# Mutations at the interface of a nanobody and a carbohydrate-binding protein

A loop tryptophan marks the site on this target, a carbohydrate-binding protein from a Bacillota bacterium. The starting binder, a 125-residue nanobody, surrounds it with framework residues and its binding loops, CDR1, CDR2 and CDR3.

Target sequence: MQDVFVDGRIAVKPMPVYQGRRATVKYKGLLAQSGAQKVYMHVGYGQDWKNSTDIPMSYVGGQCWQTDVTIDGTDRLNFCFRDNGGNWDNNWGMNWAVEIL

Starting nanobody: QVQLVESGGGSVQAGGSLRLSCVASGDISSLGVMGWFRQAPGKEREGVAALITSSGTTYYADSVKGRFTVSLDNAKNTVYLQMNSLKPEDTALYYCAADRSLFLRGRSPDSPDYWGQGTQVTVSA

Modelled complex:
């Protein structure tokens, strides 16, 4: 079973995401392609990135990192990625977002 | 040390087109990413489009996908932003930006090492 990657860099399952439920996020973007030793998913909710947190991701092979996210907010899940060396993949400042149902 | 100089801004009617240019000079062989940001009055600066110099891979804000195209002319050391189907909400000061790293340092759009002075785009209804 093959995941559907938006722009070839991220996959979110299920899509859309649901409040109170879990979603799995996979990442194959620039940090993964550059061999980062640790990757964290930086998440927040709504326009103001409320309740923001960093979730450590697990390497799952194939230059892919993965984590589960419990959807603890409403409106939109906003996210980007960082390594342990101060580098961010924030999609040229645009970040990523998915609607929360 | 890199200098970025934008041109091509101006006023245009909704539905029109403009092409912005950004000429890079200095140690340009070290640049990993080049692209465009914009800032409307009273709003935060936002990313518009980016190009990874080694692969040619491009990224776009959702609000401009299908209307804007970023490209690089290596012979002229110039990155372009072709803006089609312009809307009043595209009105902003547009900045060329570049960085030596493929990665921005921090989540903020103020991460790129090099910035142009900006060129104004005004789209009237």
């Amino acid at each position: 079973m093959q995941d559907v990657f938006v722009d070839g860099r991220i996959a979110v399952k299920p899509m859309p995401v649901y409040q109170g439920r879990r979603a799995t996020v996979k990442y194959k973007g620039l940090l993964a392609q550059s061999g980062a030793q640790k990757v964290y998913m930086h998440v927040g909710y709504g326009q103001d990135w409320k309740n923001s947190t960093d979730i450590p991701m697990s390497y799952v092979g194939g230059q892919c990192w993965q984590t589960d996210v419990t959807i603890d907010g409403t409106d939109r899940l906003n996210f980007c990625f960082r390594d342990n060396g101060g580098n961010w993949d924030n999609n040229w400042g645009m970040n990523w977002a998915v609607e929360i149902l | 040390q890199v200098q970025l100089v934008e041109s091509g801004g101006g006023s245009v009617q909704a539905g029109g087109s403009l092409r912005l240019s950004c000429v890079a000079s200095g140690d340009i062989s070290s640049l990993g990413v080049m692209g465009w940001f914009r800032q409307a009055p009273g709003k935060e600066r936002e990313g518009v489009a980016a190009l990874i110099t080694s692969s040619g891979t491009t990224y776009y804000a959702d609000s401009v996908k299908g209307r804007f195209t970023v490209s690089l002319d290596n012979a002229k050391n110039t990155v372009y932003l072709q803006m089609n189907s312009l809307k009043p909400e595209d009105t902003a000061l547009y900045y060329c930006a570049a960085d030596r790293s493929l990665f921005l340092r921090g989540r903020s759009p103020d991460s790129p090492d090099y910035w142009g002075q900006g060129t104004q785009v005004t789209v009237s209804a």

Numbering runs sequentially along each chain, not by an antibody scheme, and the tryptophan is target W92. Residues belong to the binder unless marked as the target's. All structures and binding effects are computed estimates that await experimental confirmation.

## L to Y at position 102, P to V at 112

In CDR3, tyrosine replaces L102, which grazes target L30, and valine replaces P112, which rests against target W92. This candidate is predicted to bind about as tightly as the start, which is retained. Y102 still only grazes target L30 and V112 has no steady contact, suggesting that neither original contact contributes much.

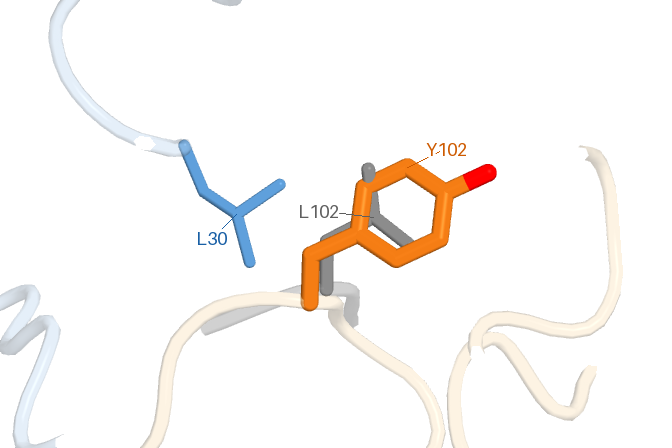
L to Y at position 102 beside target L30, with the old side chain gray, the new orange and target residues blue. Each close-up shows one of several predicted models, with close polar atoms joined by dashes; some don't hold up in repeat predictions, and the text doesn't count them.

## V to Y at position 33, D to L at 99, G to S at 106

V33 in CDR1, touching target W92, becomes tyrosine. In CDR3, D99, without steady contact, becomes leucine, and G106, backbone hydrogen-bonded to target N90, becomes serine. Predicted binding tightens, making this the best design so far.

Y33 spans target L30 and W92, L99 meets target W92, and S106 keeps the bond. I52 now reaches target L30 and R105 hydrogen-bonds to target N87, while P112 loses its contact. Better nonpolar coverage may explain the gain, though no mutation is tested alone.

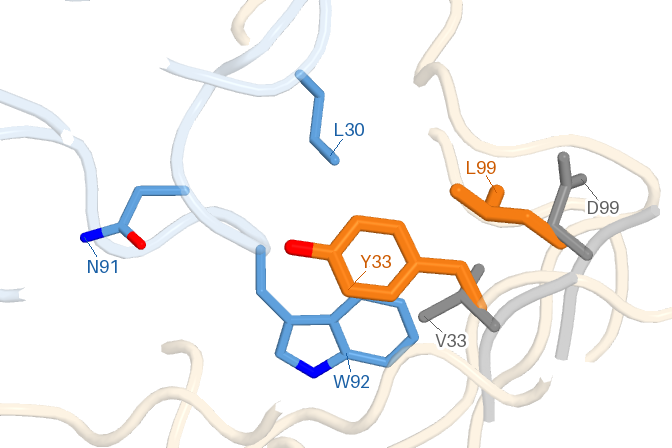
V to Y at position 33 and D to L at 99, with target L30, N91 and W92.

## L to F at position 99

L99, lying against target W92, becomes phenylalanine. The binder is expected to bind far worse, and the mutation is dropped. No reliable pose emerges, perhaps because the rigid ring crowds the tryptophan.

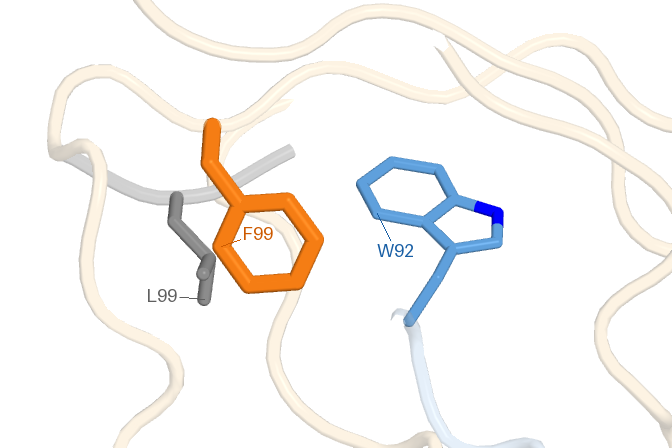
L to F at position 99, with target W92.

## G to L at position 35, F to H at 103

Leucine replaces G35 in CDR1, which skims target W92, and histidine replaces F103 in CDR3, which covers target L30, L31, S34 and N87. This sequence is predicted to bind much more loosely. Its placement is uncertain; crowding near the tryptophan or a polar ring against leucines could be responsible.

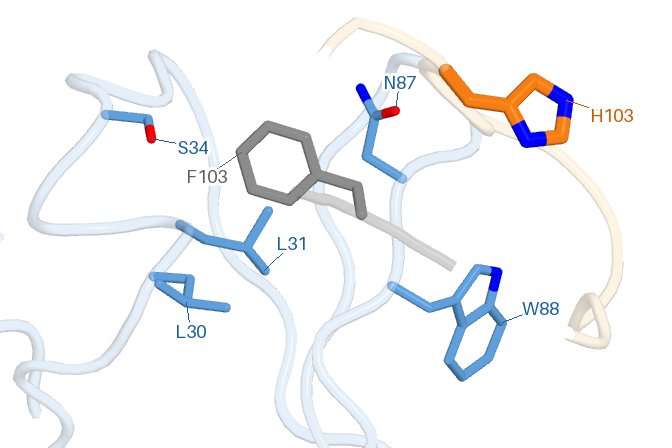
F to H at position 103, overlaid on the earlier pose, with target L30, L31, S34 and N87.

## L to G at position 104, S to H at 106

L104, which pairs backbone to backbone with target W88 and touches target N90, becomes glycine. S106, bonded to target N90, becomes histidine. Modelled binding is weaker than for the best design so far.

Both new residues merely brush the target, and I52, R105 and R107 lose contact with target L30, N87 and C80, respectively. Glycine's flexibility or histidine's bulk may unsettle CDR3.

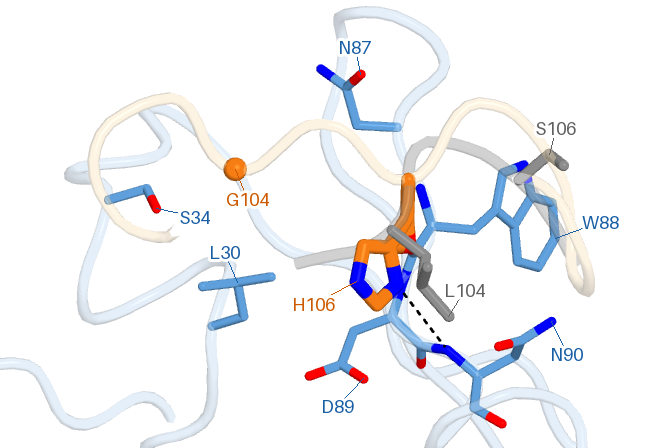
L to G at position 104 and S to H at 106 near target N87, W88 and N90, with the old binder overlaid on the new pose.

## F to N at position 103

F103, seated against target L30, L31, S34 and N87, becomes asparagine. Binding is expected to be far worse. The complex cannot be modelled confidently, but a small polar amide probably cannot replace a nonpolar ring against those helical leucines.

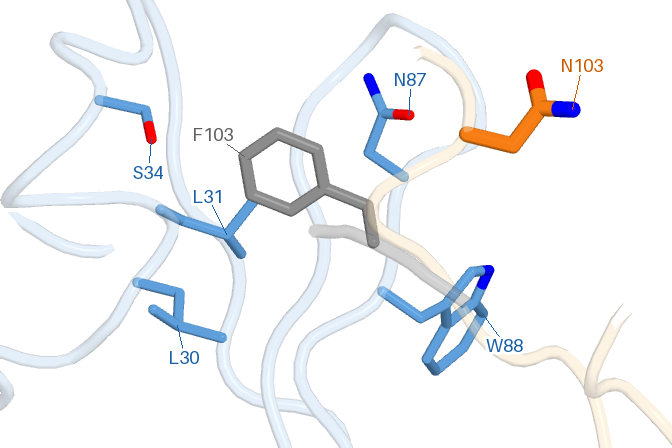
F to N at position 103, overlaid on the earlier pose, with target L30, L31, S34 and N87.

## Y to W at position 33, L to I at 104

Tryptophan replaces Y33, against target L30 and W92, and isoleucine replaces L104, at target W88 and N90. This candidate is predicted to bind more loosely.

W33 keeps the same partners, while I104 retains the backbone pairing but packs against target W88 instead of N90. L99 leaves target W92, and R107 loses a backbone bond to target N90. Either altered shape may displace its neighbours.

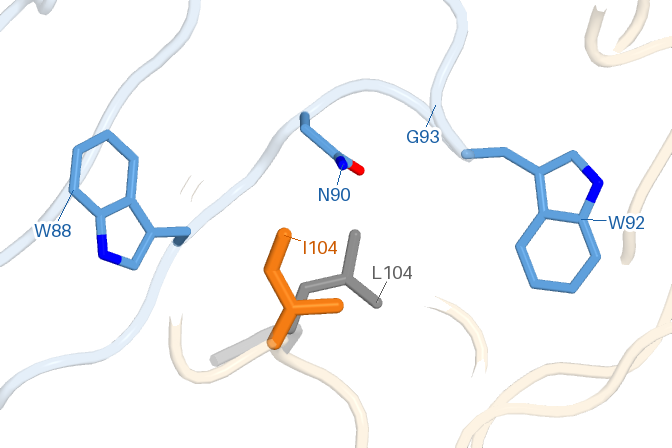
L to I at position 104, with target W88, N90 and W92.

## G to P at position 35

G35, in glancing contact with target W92, becomes proline. Computed binding falls far below that of the best design so far. There is no dependable pose; proline may distort the backbone or take space the tryptophan needs.

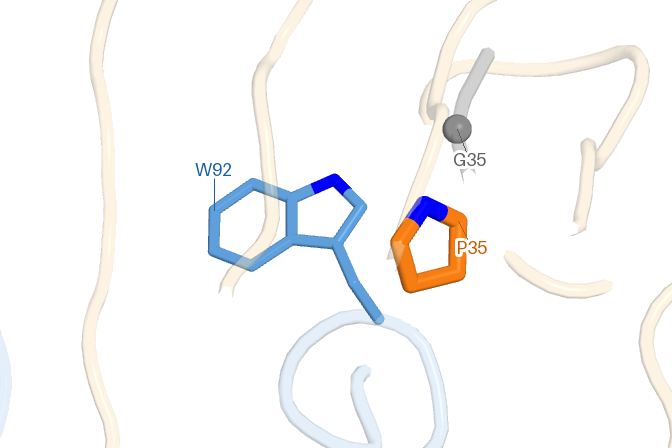
G to P at position 35, with target W92.

## S to G at position 108, P to I at 112

In CDR3, S108, which grazes target N90, becomes glycine, and P112, now without steady contact, becomes isoleucine. The binder is expected to bind better, and both mutations carry forward.

G108 forms a backbone hydrogen bond to target N90, and I112 meets target W92. Target W88 gains packing from F103 and a backbone bond from R105, while R107 trades contact with target C80 for a hydrogen bond to target H42. A more pliable loop, added nonpolar contact, or both may help.

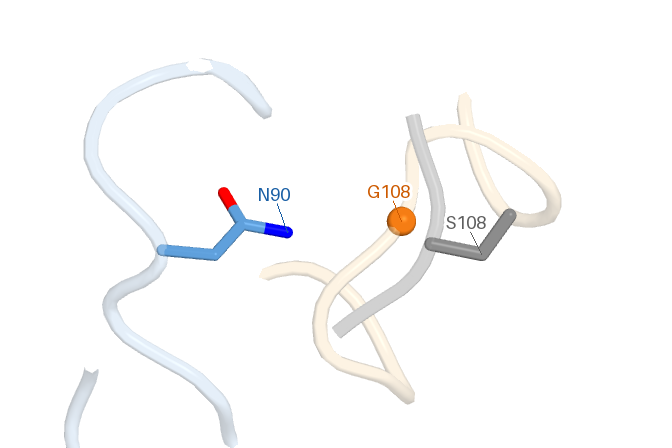
S to G at position 108, with target N90.

## Y to L at position 33, S to P at 106

Leucine replaces Y33, against target L30 and W92, and proline replaces S106, bonded to target N90. Predicted binding is much looser. No trustworthy pose is available, but losing the aromatic ring or constraining the CDR3 backbone could each be costly.

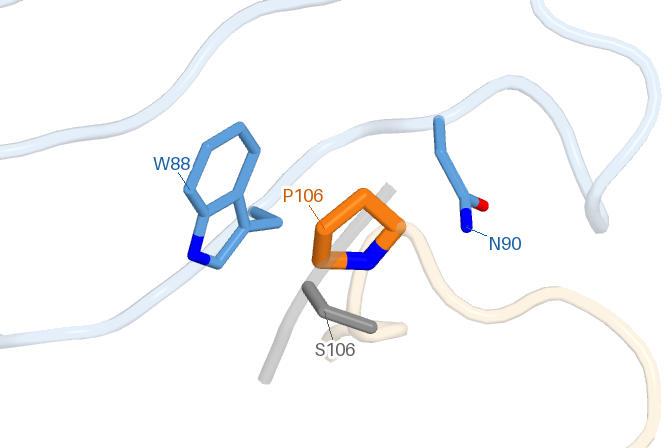
S to P at position 106, with target W88 and N90.

## G to F at position 35, Y to D at 59, F to L at 103

G35, bordering target W92, becomes phenylalanine. Y59 in CDR2, against target D7 and R9, becomes aspartate. F103, covering target L30, L31, S34, N87 and W88, becomes leucine. The candidate is modelled to bind far less tightly than the best design so far. Its pose is unresolved, leaving added bulk at 35 and the lost rings as possible causes.

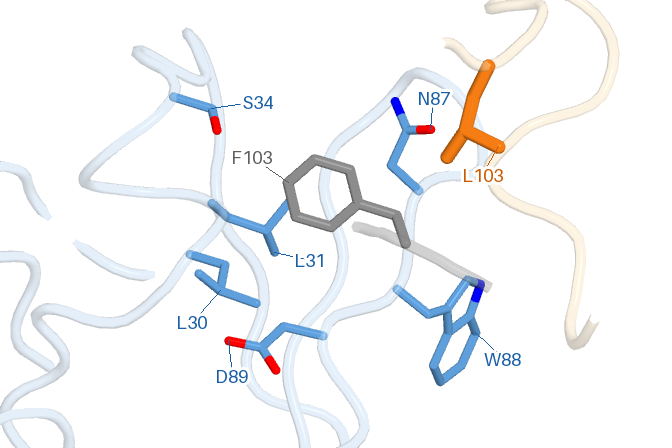
F to L at position 103, overlaid on the earlier pose, with target L30, L31, S34, N87 and W88.

## R to I at position 107

Isoleucine replaces R107 in CDR3, which hydrogen-bonds to target H42, lies against target W49 and W88, and makes backbone bonds to target N90 and N95. Binding is expected to be far worse. No convincing pose forms, plausibly because isoleucine lacks arginine's reach, hydrogen-bond donors and positive charge, which suits aromatic faces.

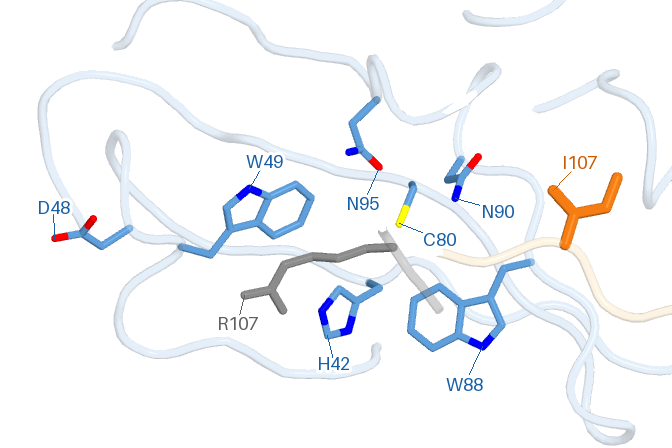
R to I at position 107, overlaid on the earlier pose, with target H42, W49 and W88.

## T to V at position 53

T53 in CDR2, without steady target contact, becomes valine. This sequence is predicted to bind more tightly and becomes the best design so far. V53 also lacks steady contact, although R107 adds packing against target H42. The contacts offer no direct explanation.

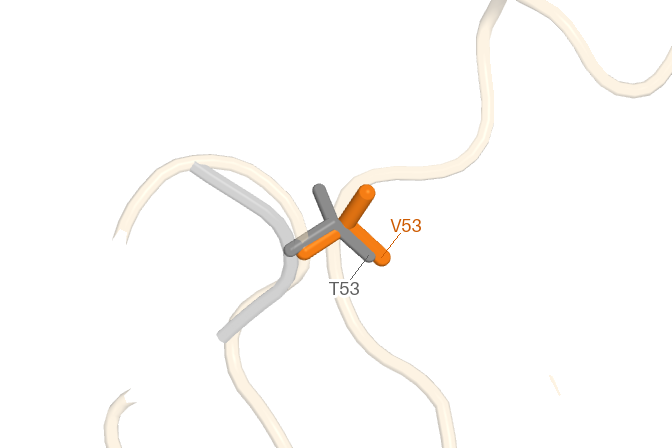
T to V at position 53, with no target residue close enough to draw.

## Y to F at position 33, R to K at 107

Phenylalanine replaces Y33, against target L30 and W92, and lysine replaces R107, among target H42, W49 and W88. Computed binding is far weaker than for the best design so far.

F33 keeps its partners, and K107 keeps the tryptophan contacts and backbone bonds but loses target H42. Positive charge alone may be insufficient, though the missing tyrosine hydroxyl could also matter.

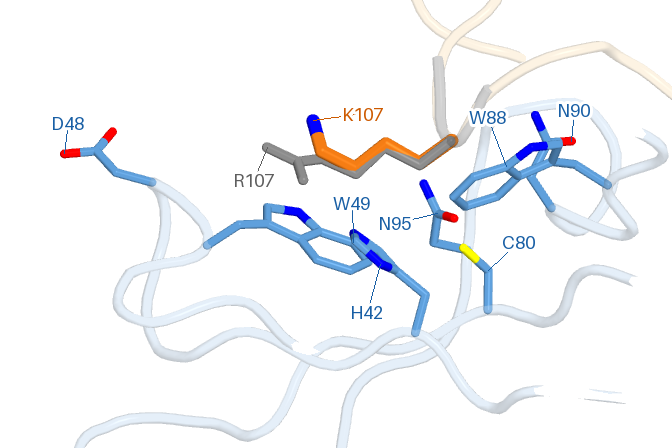
R to K at position 107, with target H42, W49 and W88.

## M to A at position 34, S to F at 106

M34 in CDR1, which brushes target W92, becomes alanine, and S106, bonded to target N90, becomes phenylalanine. The binder is expected to bind far worse. It cannot be placed reliably; alanine may weaken support for CDR1, or phenylalanine may crowd the target loop.

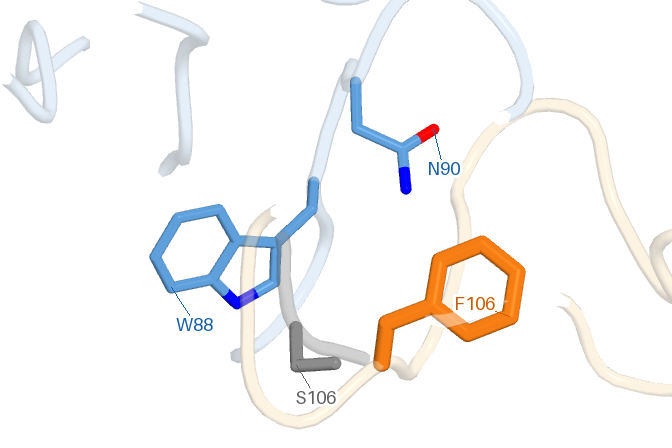
S to F at position 106, with target W88 and N90.

## Y to L at position 59, L to Y at 99, L to V at 104

Y59, against target R9, becomes leucine. L99, now only grazing target W92, becomes tyrosine, and L104, at target W88 and N90, becomes valine. Predicted binding is much looser. The pose and cause are uncertain, though the result echoes the earlier aromatic substitution at 99.

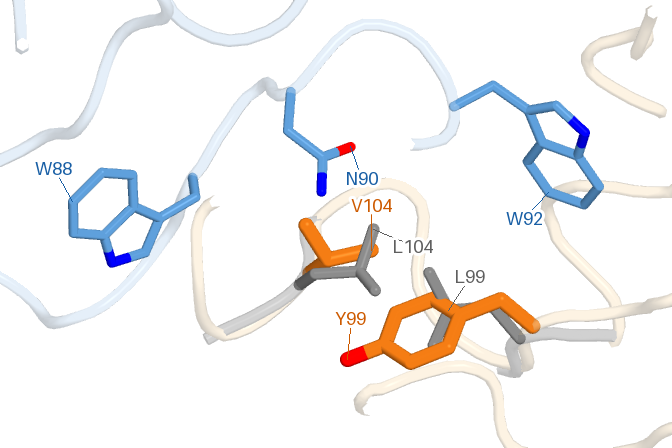
L to V at position 104 and L to Y at 99, with target W88, N90 and W92.

## M to I at position 34, R to Y at 107, G to T at 108

Isoleucine replaces M34, skimming target W92; tyrosine replaces R107, among target H42, W49 and W88; and threonine replaces G108, bonded to target N90. Modelled binding falls far short of the best design so far.

I34 remains peripheral, Y107 retains only target W88 and N90, and T108 loses the backbone bond. The thinner CDR3 network probably contributes.

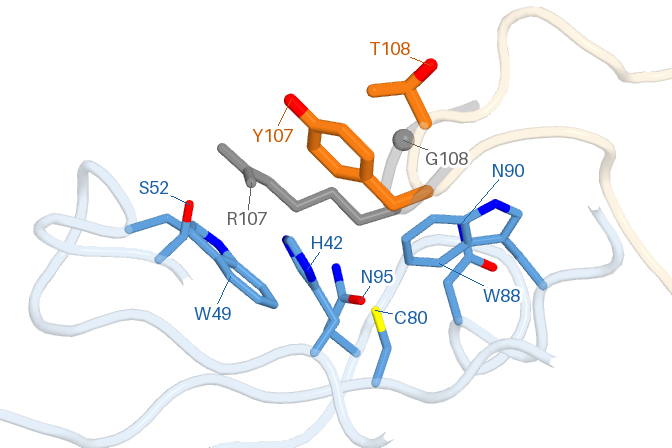
R to Y at position 107 and G to T at 108, with target H42, W49, W88 and N90.

## G to A at position 32, P to F at 109

G32 in CDR1 becomes alanine and P109 in CDR3 becomes phenylalanine; neither original residue steadily touches the target. The binder is expected to bind better, and both mutations are kept. Neither replacement makes steady contact, and A61 leaves target M94, so the contacts do not explain the gain.

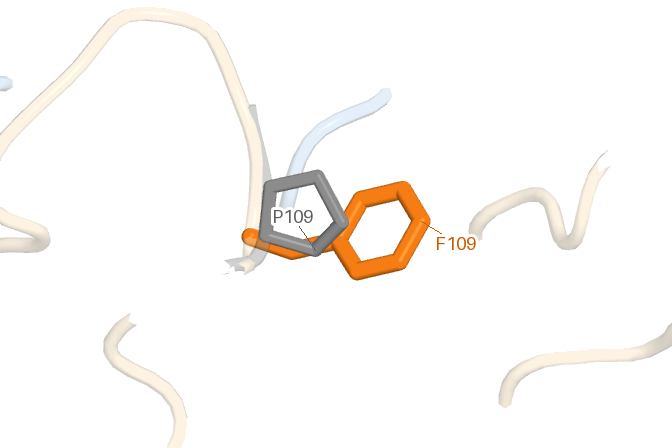
P to F at position 109, with no target residue close enough to draw.

## Y to H at position 59, R to F at 107

Histidine replaces Y59, against target D7 and R9, and phenylalanine replaces R107, among target H42, W49 and W88. This candidate is predicted to bind more loosely.

H59 hydrogen-bonds to target R9 but leaves target D7. F107 packs against target H42, W49, C80 and W88 without arginine's hydrogen bonds. R105 and S106 lose their backbone bonds, and L104 its packing against target N90. Renewed contacts from A61 and L99 apparently do not compensate.

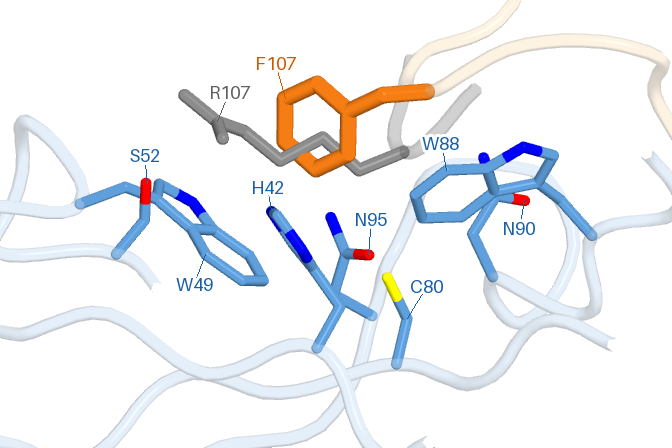
R to F at position 107, with target H42, W49, C80 and W88.

## The resulting design and what the target favors

The overall best design carries A32, Y33, V53, L99, S106, G108, F109 and I112. It is predicted to bind far better than the start, with a confidently modelled interface.

Final sequence: QVQLVESGGGSVQAGGSLRLSCVASGDISSLAYMGWFRQAPGKEREGVAALIVSSGTTYYADSVKGRFTVSLDNAKNTVYLQMNSLKPEDTALYYCAALRSLFLRSRGFDSIDYWGQGTQVTVSA

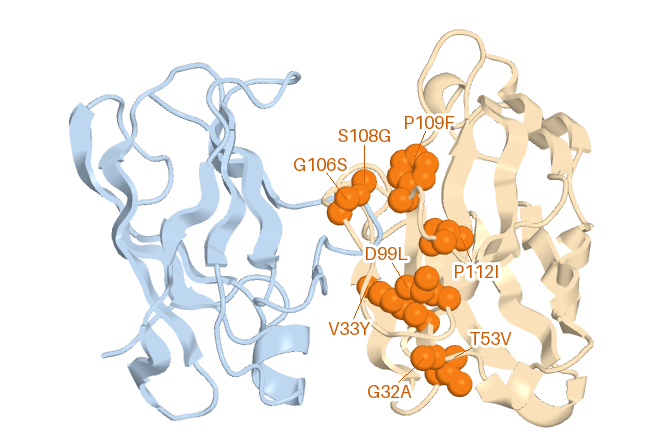
The final complex, with the target pale blue, the binder pale orange and side chains that differ from the start as orange spheres.

The predictions favor a largely nonpolar enclosure for target W92, formed by Y33, F37, A50, A97 and I112, with backbone bonds from W36 and A49. Nearby, they prefer glycine at 35 and leucine over an aromatic ring at 99. They also favor phenylalanine at 103 against the target's helical leucines. Y59 covers target D7 and R9, though its contribution is never isolated.

Residues 104 to 108 carry backbone bonds to target W88, N90 and N95. Here the predictions favor leucine at 104, small residues at 106 and 108, and arginine at 107, which combines aromatic contacts with a hydrogen bond to target H42. Single mutations argue most directly against proline at 35, phenylalanine at 99, asparagine at 103 and isoleucine at 107. Combined mutations also suggest avoiding bulk at 35 and 106, and even the conservative lysine at 107.